Tuning a nanobody against a bacterial MaoC-like domain-containing protein

The starting design is a 126-residue nanobody that lays its CDR3 loop along a strand of its target, a bacterial MaoC-like domain-containing protein. All structures and binding outcomes here are computed predictions, not measurements.

Target sequence: MARLLNESEMQQHIQNMEAGDRFITKSRVITKTDLELYAISTGDTHPMFLSEEQARDAGWKTQLVPGLLTFSIAVGLLIQSGFISDVKAFLGTDKVKFNSPVYPYDTIRVETEVLSKKQTKSGDWICSYKWIVRNQNDVAVAEGENT

Starting nanobody: QVQLVESGGGLVQAGGSLRLSCAVSGRIDSDYFIGWFRQAPGKEREFVATILWGGRTTLYADSVKGRFTISRDTAKNMVFLQMNSLKIEDTALYYCAVGDVNVFINRVSDSNIDYWGQGTQVTVSS

Computed backbone of the complex, before any changes:
């Protein structure tokens, strides 16, 4: 059933954001199915992502979740949360770092801080924010800045 | 299903310290925040501090940053607000509150809060 937006949901609109605002998403489990769908859809089929044995031989605990999959899921969490809505374009990302390994069945969430908001000559808003992906042990596994 | 009971309020002189406690009954999801809000007479309820239940992420209102510290004890199901260097303008009814994430935790409204406590009065005198 469709429901009307409440005041809080409307306040999360990008036009209402201010520098310094802090946002936290719900958590999501990353599964082997996510990993397999990523590999098929992108062609990024490196054996460390798909073979437990080859990942272990390379010194990892098990198959490694690709950093770009972690980043993509983080963007998905921001979209599903309403942090990113009414977006005309995703302009870029900077300073992306993958600080710690991520494995299947880790749970991640995204924390953001709004860095800036400015209006273009056409009246559109450009928002920059930093983001941190944290796992179930509160470890920052990835971070960066988006525009 | 969740009940919040605040304690530790009282009368204190400016410059003094006070520690508020919030006892949580029931189970709280790791995707919840627990926070302290306050309402002075004739004013709207305002954000003071929050902590993520499933992690250590904290946030403070600018007016209390550096003076107040929020912490949690998940084994005891409690949240604490240590208030130091109290000022007369800190006088208010202080509420413990629980709400879902997927929000700007520094700008939550009453509609984002699933459970409120009844409040504990803090009065700062000169």
């Amino acid at each position: 059933m469709a429901r009307l937006l409440n005041e809080s949901e409307m306040q999360q609109h990008i036009q209402n954001m201010e520098a310094g605002d802090r946002f936290i998403t719900k958590s999501r489990v990353i599964t082997k199915t996510d990993l397999e769908l990523y590999a098929i859809s992108t062609g990024d089929t490196h054996p460390m992502f798909l073979s437990e044995e080859q990942a272990r031989d390379a010194g990892w605990k098990t198959q490694l979740v690709p950093g770009l999959l972690t980043f993509s899921i983080a963007v998905g969490l921001l979209i599903q949360s309403g942090f990113i809505s009414d977006v005309k374009a995703f302009l870029g990302t900077d300073k992306v770092k993958f600080n710690s390994p991520v494995y299947p069945y880790d749970t991640i969430r995204v924390e953001t801080e709004v860095l800036s908001k400015k209006q273009t000559k056409s009246g559109d808003w450009i928002c920059s924010y930093k983001w941190i992906v944290r796992n179930q042990n509160d470890v920052a596994v990835a971070e960066g800045e988006n525009t | 299903q969740v009940q919040l009971v605040e304690s530790g309020g009282g009368l204190v002189q400016a410059g003094g310290s006070l520690r508020l406690s919030c006892a949580v009954s029931g189970r709280i999801d790791s995707d919840y925040f627990i926070g302290w809000f306050r309402q002075a007479p004739g004013k709207e309820r305002e954000f003071v501090a929050t902590i993520l239940w499933g992690g250590r992420t904290t946030l403070y209102a600018d007016s209390v940053k550096g003076r107040f510290t929020i912490s949690r004890d998940t084994a005891k199901n409690m949240v604490f607000l240590q208030m130091n260097s109290l000022k007369i303008e800190d006088t208010a009814l202080y509420y413990c509150a629980v709400g879902d994430v997927n929000v700007f935790i520094n700008r939550v409204s009453d509609s984002n809060i699933d459970y409120w406590g009844q409040g504990t009065q803090v009065t700062v005198s000169s």

Numbering is sequential along each chain and follows no antibody scheme. In CDR3, binder Asn102, Val103 and Ile105 form backbone hydrogen bonds with the backbone of target Ile24 and Arg22, while binder Phe104 rests against target Met17, Asp21, Phe23 and Phe83. Salt bridges join binder Asp100 to target Lys26 and binder Arg107 to target Asp21. CDR1 meets target Lys26 and Ser27, and CDR2 reaches target Arg109, Glu111 and Asp138. Each variant is made from, and compared with, the parent sequence, meaning the best design so far.

1. Can G54R+I105L+R107K be regarded as beneficial for engaging the target? Result: Yes, it is predicted to be beneficial. In CDR3, Lys107 keeps the links to target Asn16 and Asp21 and adds a salt bridge to target Glu18. Binder Leu105 keeps its backbone bond to target Arg22 but packs only against target Ile24, which binder Leu52 now also touches. In CDR2, Arg54 grazes target Arg109, as glycine did. The added charge pairing may help, though no substitution is isolated. All three carry forward.

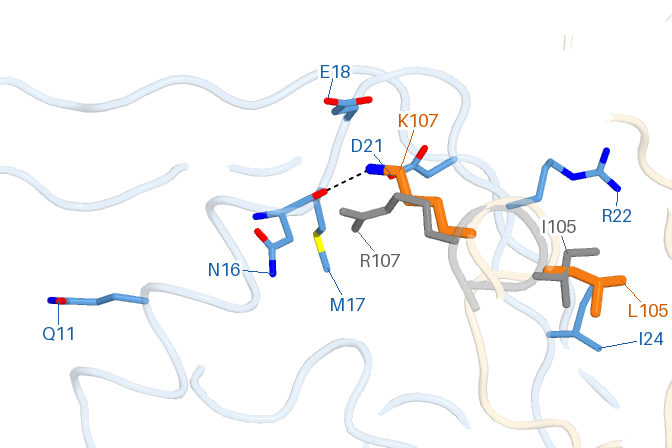
R107K and I105L near target Asn16, Glu18, Asp21, Arg22 and Ile24, with old side chains gray, new ones orange and target residues blue. Only one of the repeated predictions is pictured each time, with dashes for its possible hydrogen bonds; some don't hold up in repeat predictions, and the text doesn't count them.

2. Does R56S+F104L give a binder at least as good as the parent sequence? Result: Yes, it is predicted to roughly match it. In CDR2, Ser56 keeps the backbone hydrogen bond to target Asp138 and also bonds through its side chain. Binder Leu104 retains only target Phe23 among the ring's former partners. A smaller hydrophobic residue seems tolerable here, unless serine offsets a loss. The parent sequence stays.

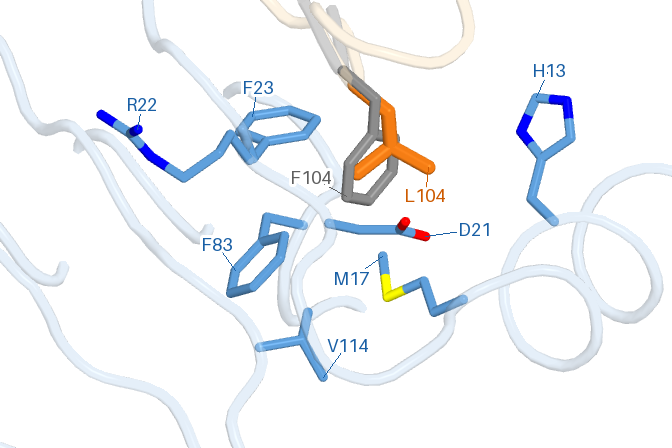
F104L beside target Met17, Asp21, Phe23 and Phe83.

3. Does G55Y+V103I+L105A hurt or help binding? Result: It hurts predicted binding severely. No reliable pose emerges, so the new contacts are unknown. Tyrosine may crowd the spot where CDR2's Gly55 skims target Arg109 and Asp138, and alanine offers less to target Ile24 than leucine does. V103I also enlarges a backbone-paired residue. None is kept.

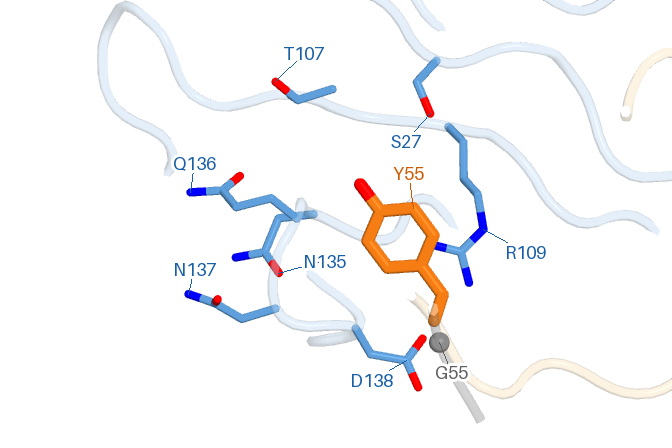
G55Y near target Arg109 and Asp138.

4. Is N102G+F104R+K107R predicted to bind more strongly? Result: No, it appears to bind far more weakly, and it cannot be placed with confidence. Glycine removes the binder Asn102 side chain that lies against target Thr25, Lys26 and Ser81, and Arg104 brings charge to a largely nonpolar patch. Either could be costly, whereas K107R merely restores the starting residue. The variant is dropped.

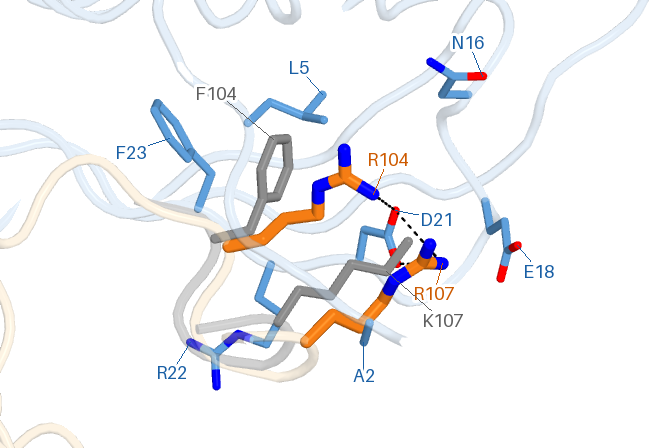
F104R and K107R with target Asn16, Glu18, Asp21 and Phe23.

5. In which direction does F104R alone shift affinity? Result: Downward; predicted affinity drops sharply. This substitution is enough to leave the nanobody without a dependable pose, and it is discarded. Although target Asp21 is nearby, target Met17, Phe23 and Phe83 probably make poor surroundings for a charge.

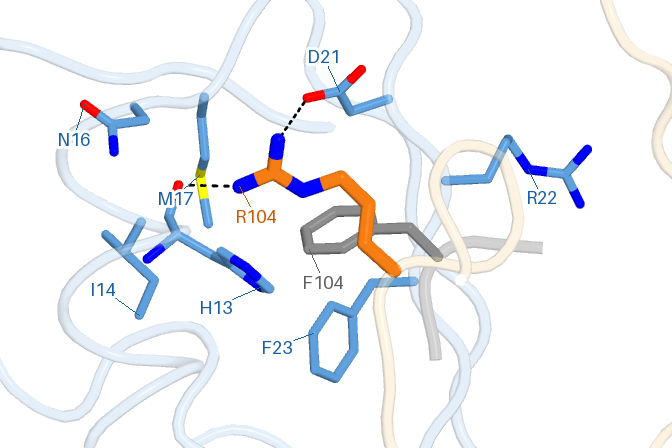
F104R near target Met17, Asp21 and Phe23.

6. Is G55F+F104I+K107R beneficial for target engagement? Result: No, it is predicted to be highly detrimental. The pose is uncertain. Branched isoleucine may fit the binder Phe104 site poorly, or a ring at binder position 55 may disturb CDR2. The effects cannot be separated, and the parent sequence stands.

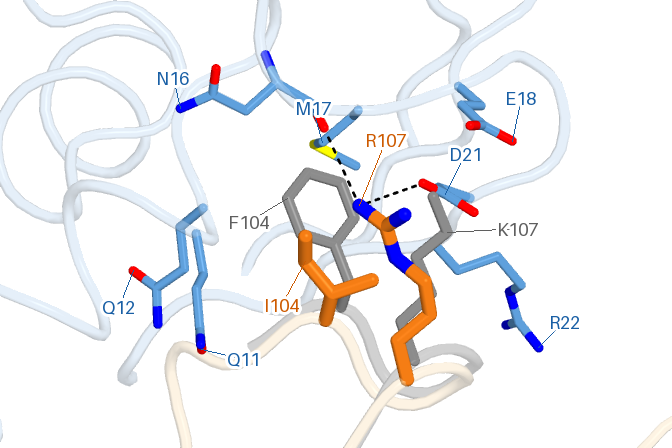
F104I and K107R near target Asn16, Met17, Glu18 and Asp21.

7. Does D31L+F104N clear the bar set by the parent sequence? Result: No, its predicted binding falls far short, with no trustworthy pose. In CDR1, leucine cannot reproduce Asp31's side-chain hydrogen bonding to target Ser27. In CDR3, small, polar asparagine replaces the ring that covers target Phe23 and Phe83. Both losses plausibly matter, and neither substitution is retained.

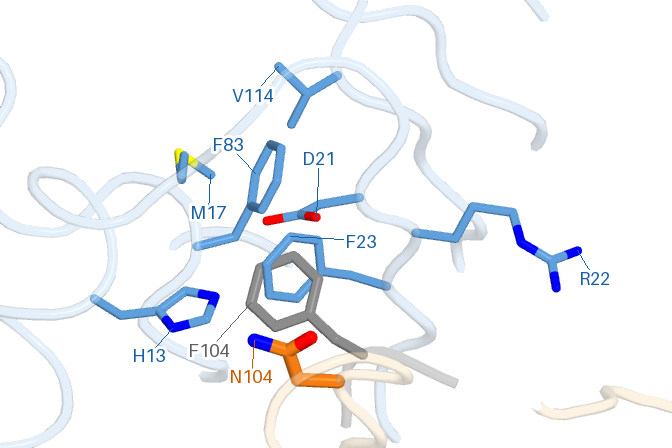
F104N beside target Met17, Phe23 and Phe83.

8. Does V101L help or hurt binding? Result: It helps, according to the prediction. In CDR3, Val101 lies against target Ile24, Thr25 and Lys26. Leucine keeps the Ile24 and Lys26 contacts, and neighbouring binder Asp100 now also presses against its salt-bridge partner, target Lys26. The longer side chain may settle this stretch more snugly. V101L joins the parent sequence.

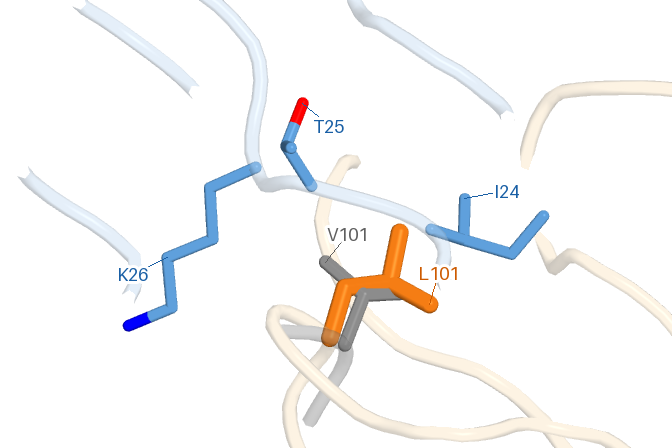
V101L against target Ile24, Thr25 and Lys26.

9. Is K107Y expected to bind the target more strongly? Result: No, it appears to bind much more weakly. Binder Tyr107 touches and hydrogen-bonds to target Asp21, but loses lysine's salt bridge there and its bond to the target Asn16 backbone. Packing between binder Arg56 and target Asp138 also goes. A positive charge probably suits this acidic spot, and lysine stays.

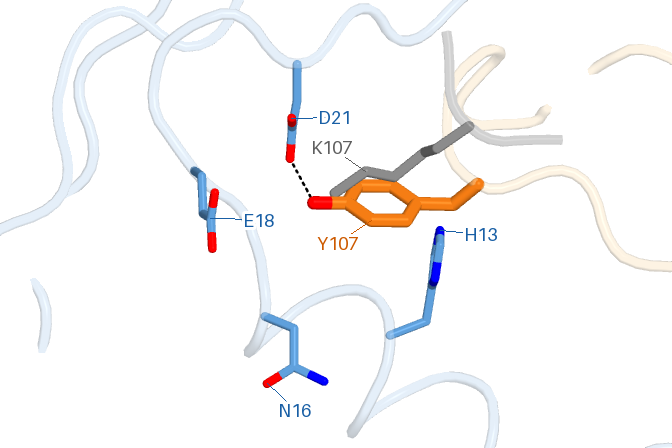
K107Y near target Asn16, Glu18 and Asp21.

10. Which way does T58A+F104Y move affinity? Result: Upward; predicted affinity rises. Position 58 in CDR2 has no lasting target contact before or after. Binder Tyr104 keeps a ring against target Asp21, Phe23 and Phe83 but loses target Met17, and binder Arg56 loses packing against target Asp138. These contacts do not explain the gain, and neither substitution can take sole credit. Both carry forward.

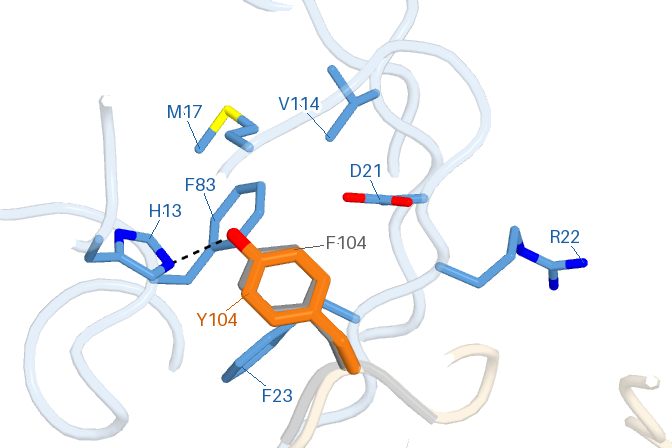
F104Y among target Met17, Asp21, Phe23 and Phe83.

11. Can R54A be considered beneficial? Result: No, it is predicted to be inconsequential. In the current parent sequence, the backbone of binder Arg54 hydrogen-bonds to target Arg109, which alanine only brushes. Neither that bond nor the long side chain seems essential. The parent sequence keeps arginine.

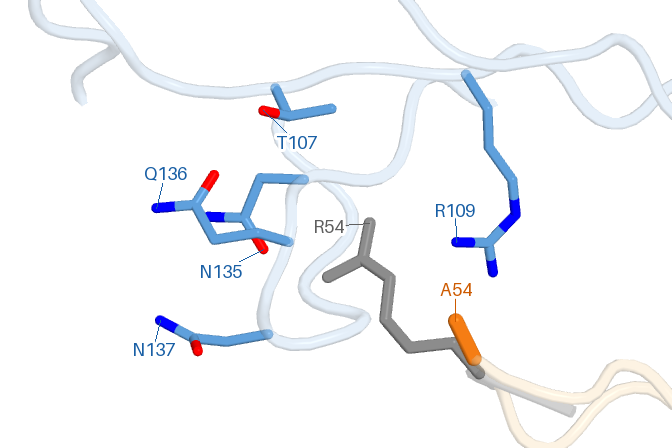
R54A near target Thr107 and Arg109.

12. Is R54K+Y104M+L105P at least as good as the parent sequence? Result: No, it is predicted to fall well short, and no convincing pose is found. Proline lacks an amide hydrogen and may break the backbone pairing of binder position 105 with target Arg22. Methionine also removes the adjacent ring, while R54K preserves charge. The cause is not isolated, and all three are set aside.

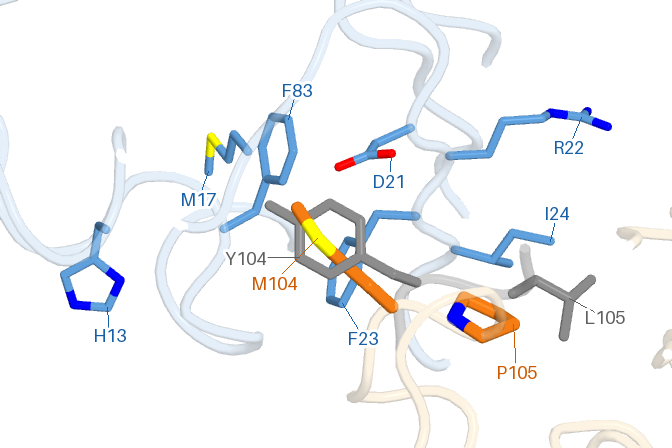
Y104M and L105P along target Arg22, Phe23, Ile24 and Phe83.

13. Does I34M+R56H hurt or help binding? Result: Neither, in the prediction. Position 34 in CDR1 makes no consistent target contact with either side chain. Binder His56 keeps the backbone bond to target Asp138 and adds a side-chain hydrogen bond, without evident benefit. The parent sequence is unchanged.

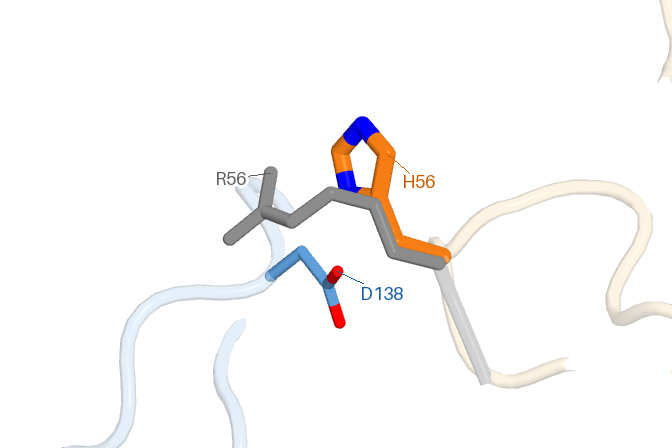
R56H beside target Asp138.

14. Is D31W+D100Y+N106H predicted to bind more tightly? Result: No, it appears far weaker, and its placement is unreliable. In the parent sequence, binder Asp31 bonds to target Ser27, binder Asp100 pairs with target Lys26, and binder Asn106 bonds to target Asp21 and Arg22. Bulkier rings probably disrupt this network, and both acids beside target Lys26 are gone. Nothing carries forward.

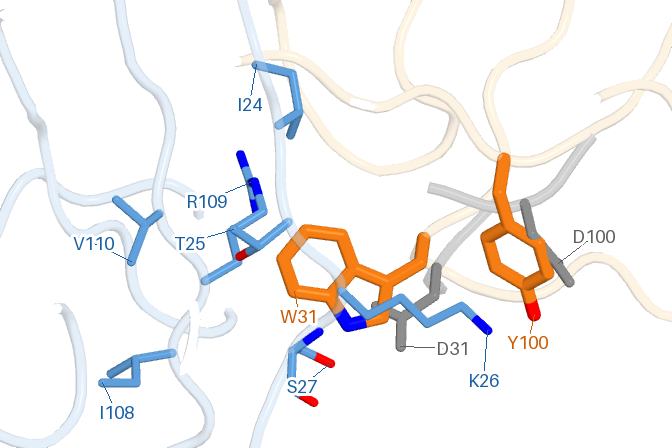
D31W and D100Y, laid onto the earlier design's pose, near target Thr25, Lys26 and Ser27.

15. In which direction does R56H alone shift affinity? Result: Neither; predicted affinity is about the same. Binder His56 again adds a hydrogen bond to target Asp138 while keeping the backbone bond, perhaps gaining little over bonding to water. Arg56 remains.

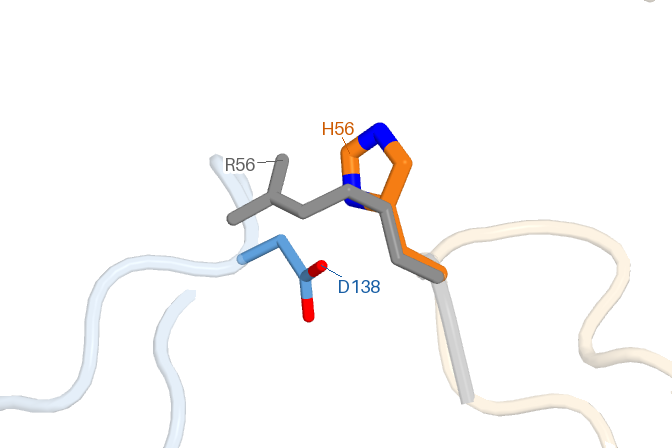
R56H with target Asp138.

16. Does G55H+Y104L+N106R benefit target engagement? Result: No, it is predicted to be very detrimental, leaving no credible pose. Binder Leu104 was tolerated in variant 2, albeit in another background. Suspicion therefore leans toward added bulk at binder position 55, or the loss of binder Asn106's bonds to target Asp21 and Arg22. The variant is not adopted.

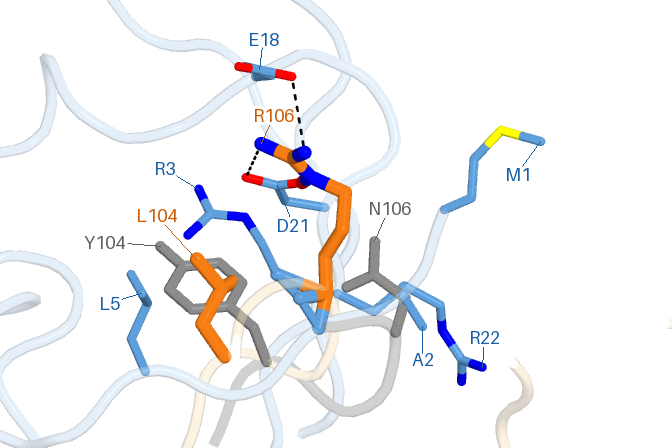
Y104L and N106R near target Glu18, Asp21 and Arg22.

The best design is variant 10, carrying G54R+T58A+V101L+F104Y+I105L+R107K. Its predicted binding is far better than the starting design's, though its interface is modelled with only moderate confidence.

Final sequence: QVQLVESGGGLVQAGGSLRLSCAVSGRIDSDYFIGWFRQAPGKEREFVATILWRGRTALYADSVKGRFTISRDTAKNMVFLQMNSLKIEDTALYYCAVGDLNVYLNKVSDSNIDYWGQGTQVTVSS

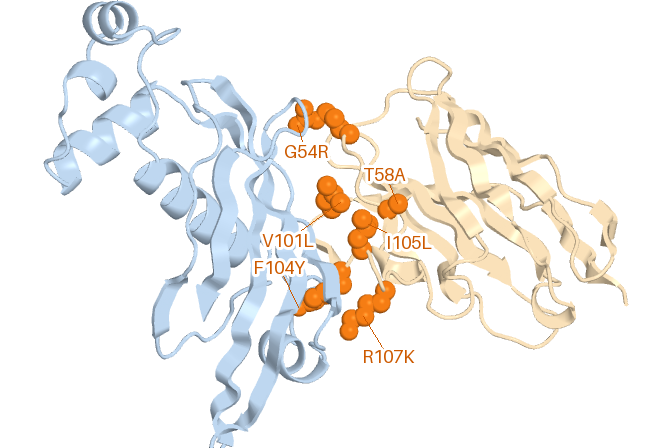
The final complex, with the target pale blue, the binder pale orange and side chains that differ from the start as orange spheres.

The predictions favor a CDR3 that pairs its backbone with target Arg22 and Ile24 through binder positions 102, 103 and 105. They prefer leucine to valine at binder position 101, and accommodate leucine at 105, both against target Ile24. Binder position 104 suits tyrosine or phenylalanine against target Phe23 and Phe83, with leucine tolerated in one setting. Around this core, they favor a positive residue at binder position 107 facing target Asp21, and the better designs all retain binder Asp31, Asp100, Asn102 and Asn106 for polar contacts. Binder positions 54 and 56 appear permissive.

The clearest things to avoid in the binder are arginine at 104 and tyrosine at 107. Bulky replacements for Gly55, proline or alanine at 105, isoleucine, asparagine or methionine at 104, and loss of those polar residues also look risky, although that evidence comes only from combined substitutions.